Q: The target is a bacterial HTH cro/C1-type domain-containing protein: MSNSSTTTDADRIDPIHPGEVLMEDFIEGFGITQNKLATAIGVPPRRINEIVHGKRGITADTAVRLAKYFGTSAELWMNLQSHYELRLERRALREQLESIVPLQSVA

The starting binder is a nanobody, numbered sequentially along its chain: EVQLVESGGGLVQPGGSLTLSCAASGSTGSVLYTAWYRQAPGKKRELVAGIELGRVFAYADSVKGRFTISRDNAKNSVYLQMNSLRAEDTAVYYCAVLTLGEDFTYHWGQGTLVTVSS

Predicted structure:
Amino acid sequence: MSNSSTTTDADRIDPIHPGEVLMEDFIEGFGITQNKLATAIGVPPRRINEIVHGKRGITADTAVRLAKYFGTSAELWMNLQSHYELRLERRALREQLESIVPLQSVA
Amino acid sequence: EVQLVESGGGLVQPGGSLTLSCAASGSTGSVLYTAWYRQAPGKKRELVAGIELGRVFAYADSVKGRFTISRDNAKNSVYLQMNSLRAEDTAVYYCAVLTLGEDFTYHWGQGTLVTVSS
Repeated sequence: MSNSSTTTDADRIDPIHPGEVLMEDFIEGFGITQNKLATAIGVPPRRINEIVHGKRGITADTAVRLAKYFGTSAELWMNLQSHYELRLERRALREQLESIVPLQSVA
Repeated sequence: EVQLVESGGGLVQPGGSLTLSCAASGSTGSVLYTAWYRQAPGKKRELVAGIELGRVFAYADSVKGRFTISRDNAKNSVYLQMNSLRAEDTAVYYCAVLTLGEDFTYHWGQGTLVTVSS
């Protein structure tokens, strides 16, 4: 999907939640259900539902469980979550960041 | 931008073998994982196999023991060795990569047709 308008439209587009990756590529990709996944990894189905709808983040606990079940690294899930959180914070802190003066580094 | 080129598809008899390759170019340093998908006419696209860096994380049940996914980091290429092919394996095979840029993005190749006919 391409952005067809000015750069200001990017401010209105929410960052993609790692739950979209989980839902589209893994749950749907393997042809399983959210309930089957939840049961398989020992978590309440509500946790999976909230993650795929972007209402809950992927914690380290969930990442390790997903990694075991799907055969990925846990780091895959944590990287997706971290990127999402940083994107949100950069948007939320834009004004505050402008007032922070970088420390000049000594090599 | 990542660009993907699949090759290796073709017509093969049942029981035969093919090797598909997926060569990646461009900004490949942001790739999180590579996967092979296939789509037969009138069916949903399905995940066949996936590889995160050098770790294989998936094979579809229908291909376990017959297909092997592998990666050559020096060539930025991912391969799918398909053995003991069956008519049910007939599909267009796509390689796709998930990248971490500004947002998570899938990049898809154009696909390569595999036809298994008796």

A: All structures and outcomes here are computational predictions, not measurements.

Q: What do the binder substitutions R55Q and A58F do in trial 1?

A: In CDR2, R55 rests on target T72 and A58 on target F30. The pair is predicted to be deleterious, so the starting design remains the incumbent. No reliable pose emerges to explain why.

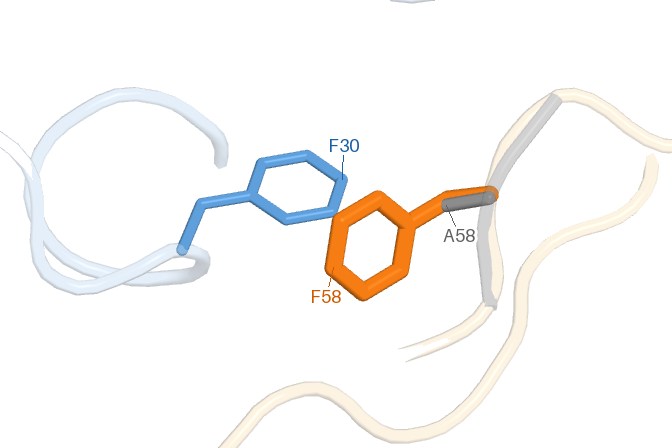
A58F overlaid on the earlier pose near target F30, with the old side chain gray, the new one orange and target residues blue. Dashes in these pictures mark polar contacts in a single prediction; the discussion ignores those that don't recur across predictions.

Q: And L100M with D103E in trial 2?

A: In CDR3, L100 touches target H83, while D103 touches target I16 and forms a salt bridge with R87. The prediction is neutral, and neither is kept. The H83 contact and salt bridge survive, probably because both substitutions are conservative.

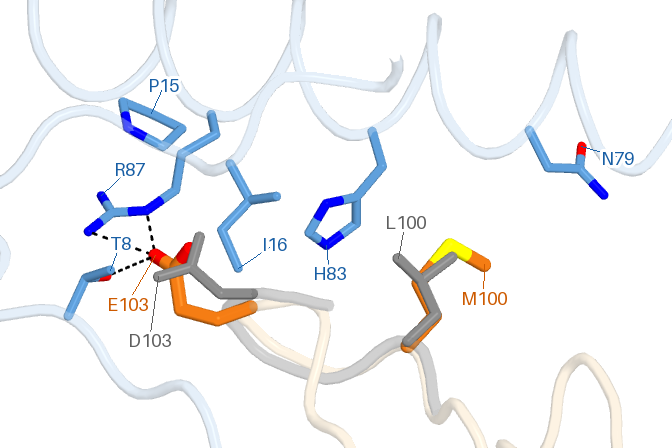
D103E and L100M near target I16, H83 and R87.

Q: How does Y33V fare in trial 3?

A: Y33, in CDR1, hydrogen-bonds to target D25 and lies against F26 and L76. Valine is predicted to be deleterious and is dropped. The pose is uncertain, but valine lacks both tyrosine's reach and its hydroxyl.

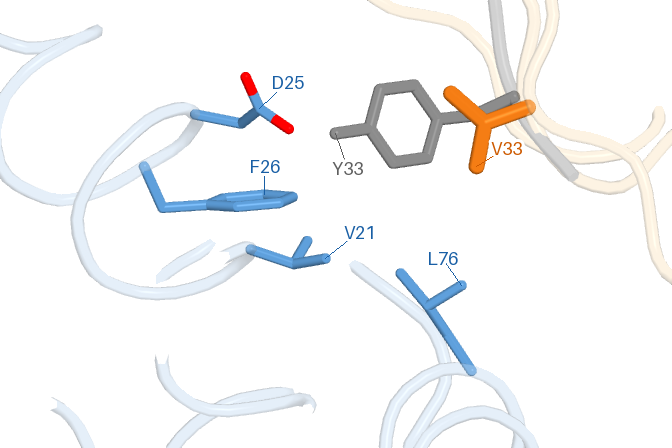
Y33V near target D25, F26 and L76.

Q: What about F104V in trial 4?

A: F104, in CDR3, contacts target I16, V21, L80 and H83. The substitution is predicted to be beneficial and joins the incumbent. Valine keeps all but V21, and binder E102 gains a salt bridge to target R87. A smaller hydrophobic group may let the loop settle better.

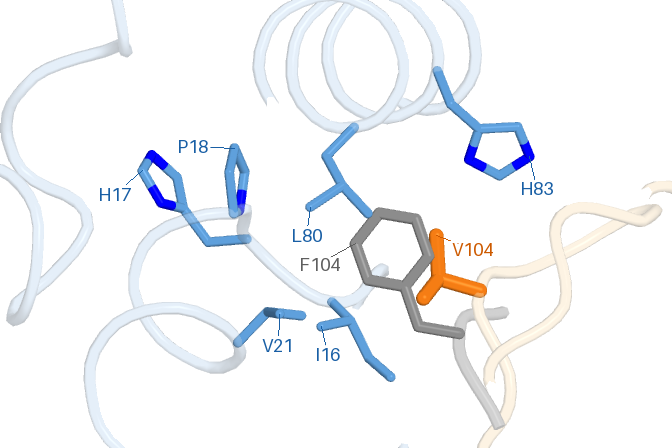
F104V among target I16, V21, L80 and H83.

Q: Trial 5 makes Y33K. What happens?

A: This replaces the tyrosine on target D25, F26 and L76. It is predicted to be strongly deleterious and is discarded. No dependable pose results; lysine could pair with aspartate, but presumably cannot replace the ring's packing.

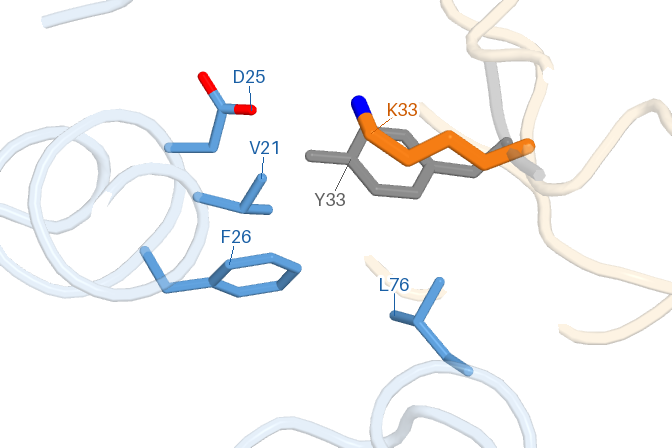
Y33K beside target D25, F26 and L76.

Q: And trial 6, A58G with Y106V?

A: A58 touches target F30, and Y106 in CDR3 hydrogen-bonds to target D25. Together they are predicted to be neutral, so the incumbent stands. Glycine only grazes target F30 and F70, and valine trades target D25 for M1. Binder F57 now reaches target F30, perhaps compensating.

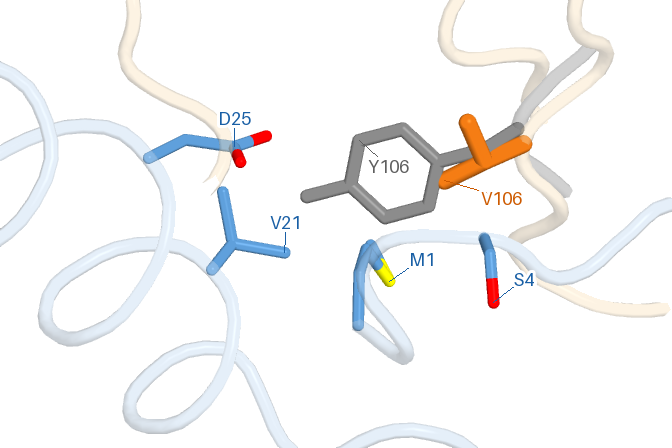
Y106V near target M1 and D25.

Q: What does T105K do in trial 7?

A: T105, in CDR3, lies against target D9. Lysine is predicted to be neutral and is not retained. It merely brushes target T6, and binder E102 loses its salt bridge, suggesting that bridge matters little.

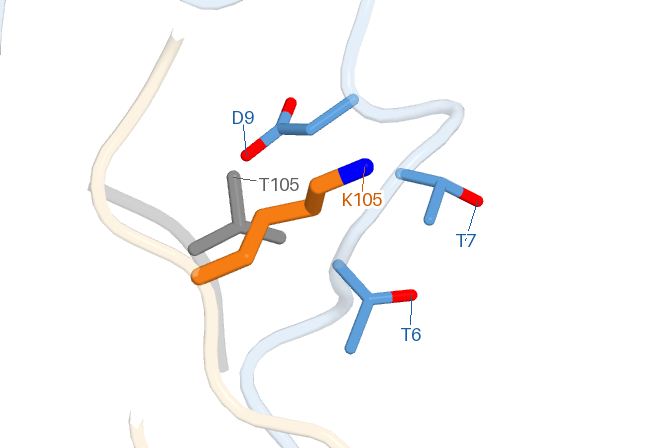
T105K near target T6 and D9.

Q: How about F57M with G101L in trial 8?

A: F57 in CDR2 covers target F26, G71 and T72, while G101 in CDR3 hydrogen-bonds through its backbone to target H83. The pair is predicted to be beneficial, and both carry forward. Methionine keeps the same partners, whereas leucine only skims H83. Binder A58 leaves target F30 to pack against F70 and form a backbone hydrogen bond with it. That may explain the gain, though neither substitution can be credited alone.

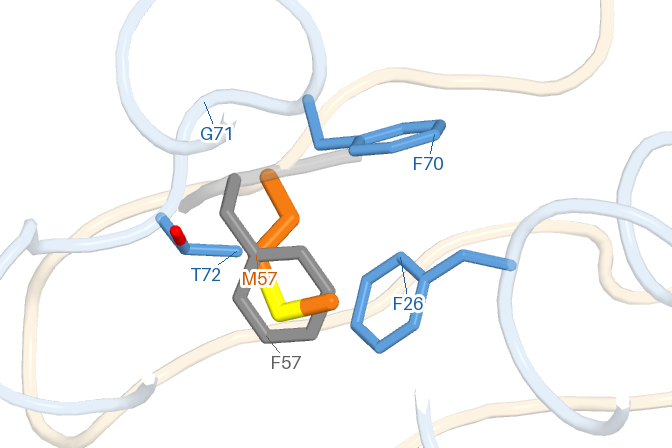
F57M near target F26, F70, G71 and T72.

Q: Trial 9 combines R55K, A58G and Y106E. What follows?

A: R55 touches target T72 and S73, A58 bonds to target F70, and Y106 to target D25. The prediction is strongly deleterious, and none is kept. Lysine shifts to target G71, glycine loses the backbone bond, and glutamate sits near the similarly charged D25. Any of these could contribute.

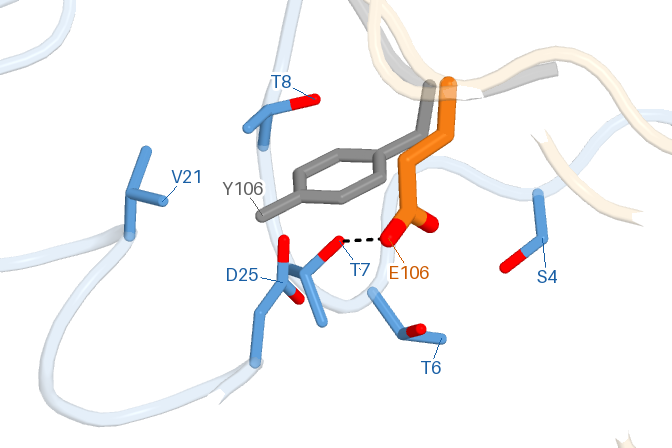
Y106E near target V21 and D25.

Q: And A58P with D103E in trial 10?

A: A58 bonds to the backbone of target F70, and D103 pairs with target R87. This variant is predicted to be strongly deleterious and is set aside. Glutamate keeps the bridge and adds a hydrogen bond to target T8. Proline touches target F30 and F70 but has no amide hydrogen to donate, making the lost backbone bond the likelier cause.

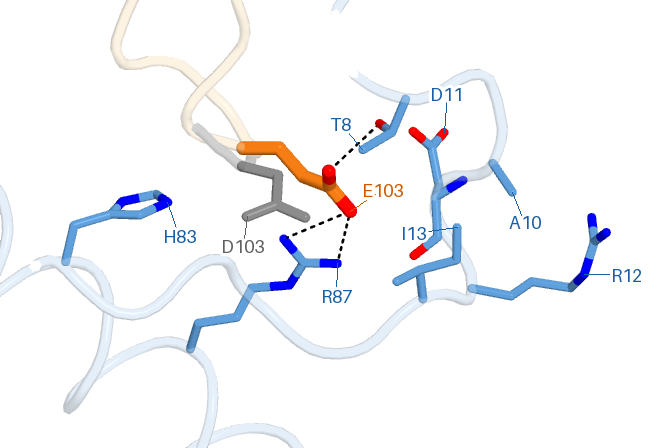
D103E near target T8 and R87.

Q: What comes of Y33F and R55Y in trial 11?

A: Y33 bonds to target D25 and touches F26 and L76; R55 rests on target T72 and S73. A strongly deleterious effect is predicted, leaving the incumbent unchanged. Both new rings keep those packing partners, but the D25 bond disappears. That points to the hydroxyl, although R55Y may share the blame.

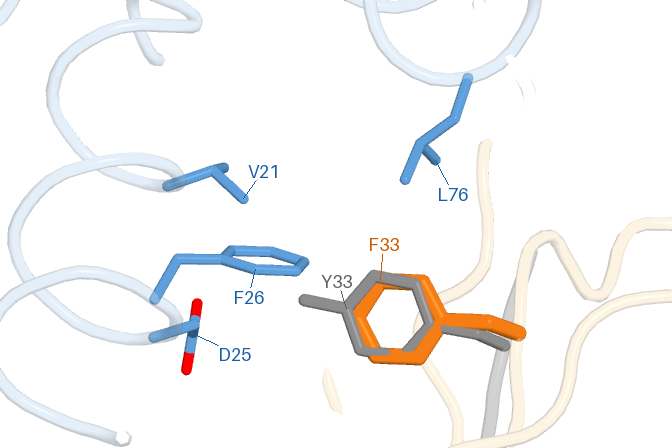
Y33F near target D25, F26 and L76.

Q: And trial 12, Y33A with A58G?

A: These positions hold the tyrosine on target D25, F26 and L76 and the alanine on target F70. Trimming both is predicted to be strongly deleterious, and neither stays. The binder cannot be placed reliably, plausibly because the ring and its hydroxyl are gone.

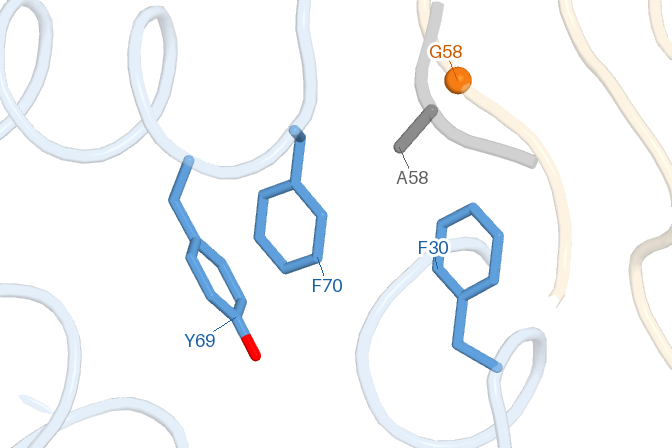
A58G overlaid on the earlier pose near target F30 and F70.

Q: What about E52T, M57H and H107R in trial 13?

A: E52 in CDR2 hydrogen-bonds to the side chain and backbone of target S73. M57 covers target F26, G71 and T72, while H107 in CDR3 has no steady partner. The set is predicted to be strongly deleterious and is dropped. With no trustworthy pose, one guess is that threonine is too short to reach S73.

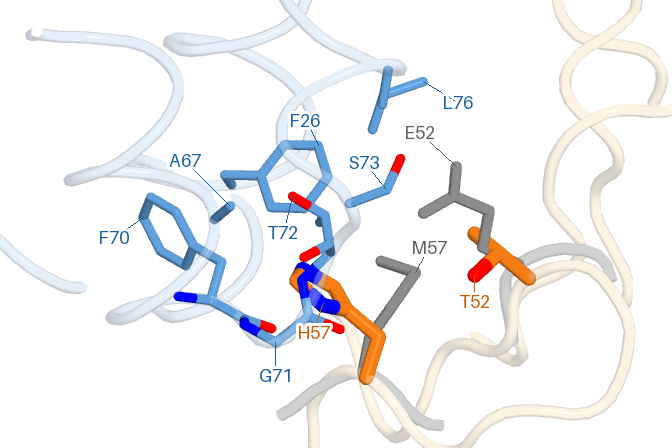
E52T and M57H overlaid on the earlier pose near target F26, T72 and S73.

Q: How do D103E, T105K and Y106E fare in trial 14?

A: D103 pairs with target R87, T105 now lacks a steady contact, and Y106 bonds to target D25. The combination is predicted to be beneficial and becomes the incumbent. E103 keeps the bridge, K105 stays free, and binder L98 regains a contact with target V21 lost in trial 8. E106 sits near target D25, where repulsion would be expected, so the contacts do not readily explain the gain.

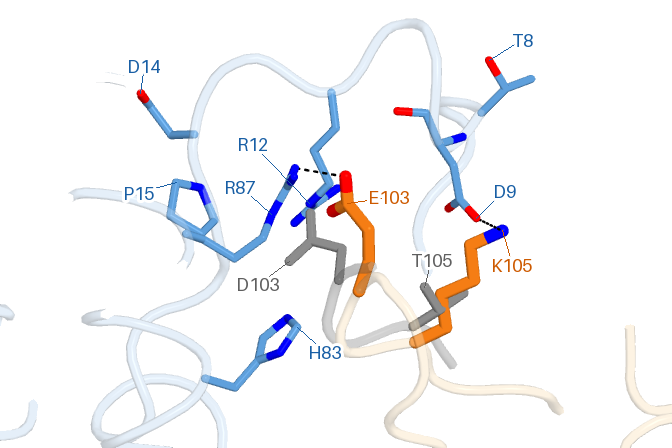
D103E and T105K near target D9 and R87.

Q: And E106M in trial 15?

A: E106 lies close to the negative charge of target D25. Methionine is predicted to be strongly deleterious, so glutamate stays. No clear pose remains to show why, but removing an apparent charge conflict evidently need not help.

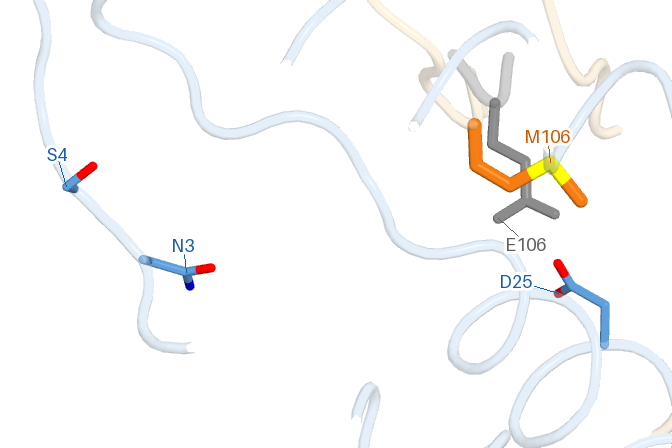
E106M near target S4 and D25.

Q: What do R55K and E106I do in trial 16?

A: R55 contacts target T72 and S73, and E106 neighbors target D25. The pair is predicted to be strongly deleterious and is discarded. Lysine keeps only T72, isoleucine hardly reaches D25, and binder L98 loses target V21. Either substitution could be responsible.

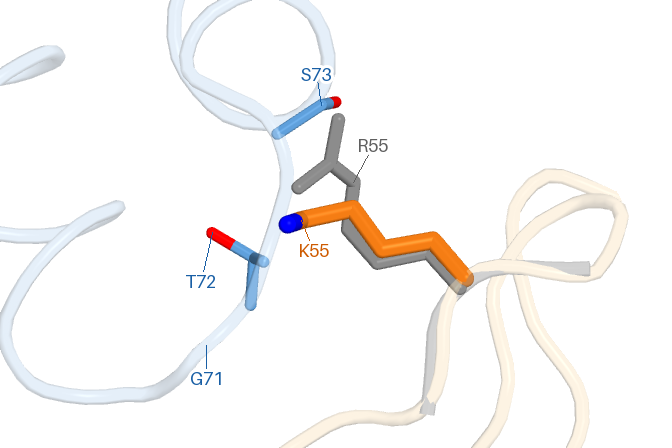
R55K beside target G71, T72 and S73.

Q: Trial 17 brings Y33I, M57T and L100R. What is the result?

A: Y33 meets target D25, F26 and L76; M57 meets target F26, G71 and T72; and L100 meets target N79 and H83. The prediction is strongly deleterious, and the incumbent holds. The pose is unresolved. Losing the tyrosine fits earlier setbacks, though the others may contribute.

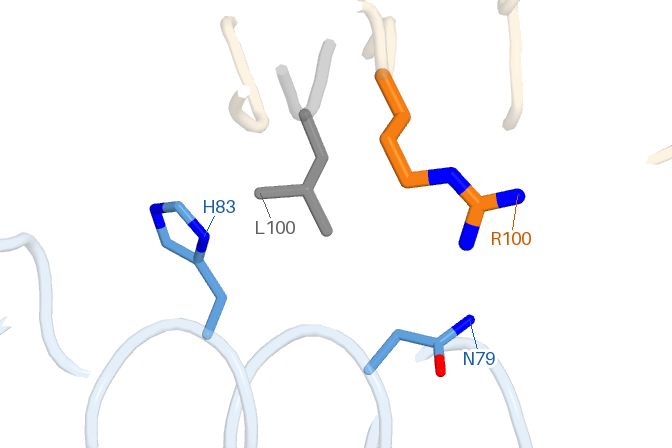
L100R overlaid on the earlier pose near target N79 and H83.

Q: And L32P with Y59D in trial 18?

A: L32 in CDR1 sits against target L76 and L80, while Y59 in CDR2 grazes target F30. These are predicted to be strongly deleterious together, and neither is kept. Proline loses L80 and may distort the loop, while aspartate puts a charge beside the nonpolar F30.

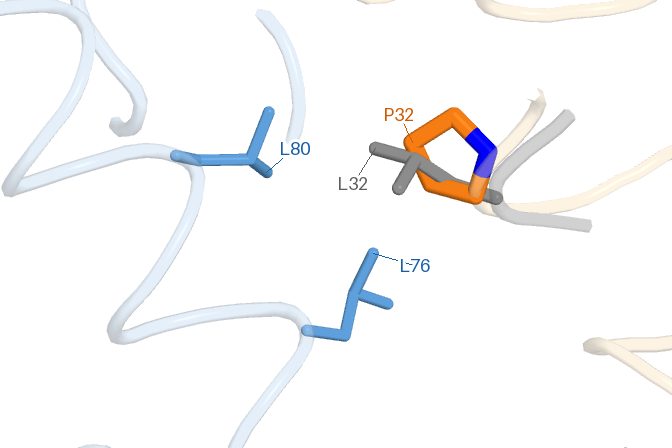
L32P near target L76 and L80.

Q: Which design is best overall?

A: The incumbent from trial 14, carrying F57M, G101L, D103E, F104V, T105K and Y106E: EVQLVESGGGLVQPGGSLTLSCAASGSTGSVLYTAWYRQAPGKKRELVAGIELGRVMAYADSVKGRFTISRDNAKNSVYLQMNSLRAEDTAVYYCAVLTLLEEVKEHWGQGTLVTVSS

It is predicted to be far better than the start, with moderate confidence in its interface.

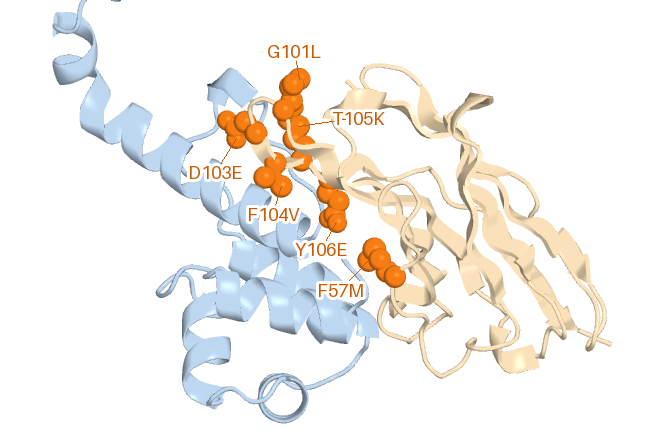
The whole final complex, with the target pale blue, the binder pale orange and side chains that differ from the start as orange spheres.

Q: What does this target want from a binder?

A: The predictions most clearly favor tyrosine at binder position 33, with its ring on target F26 and L76 and its hydroxyl on D25. Around it they favor hydrophobic packing: binder L32 on target L76 and L80, binder M57 on target F26, and valine over phenylalanine at 104, on target I16 and L80.

The favored polar contacts join binder E52 to target S73, the backbone of binder A58 to target F70, and either acidic residue at 103 to target R87. In the final background, glutamate is preferred to methionine at 106, despite the nearby target D25.

The predictions argue against replacing binder Y33. They also caution against proline at 32 or 58 and against replacing binder E52 or R55, though that evidence comes only from combined substitutions.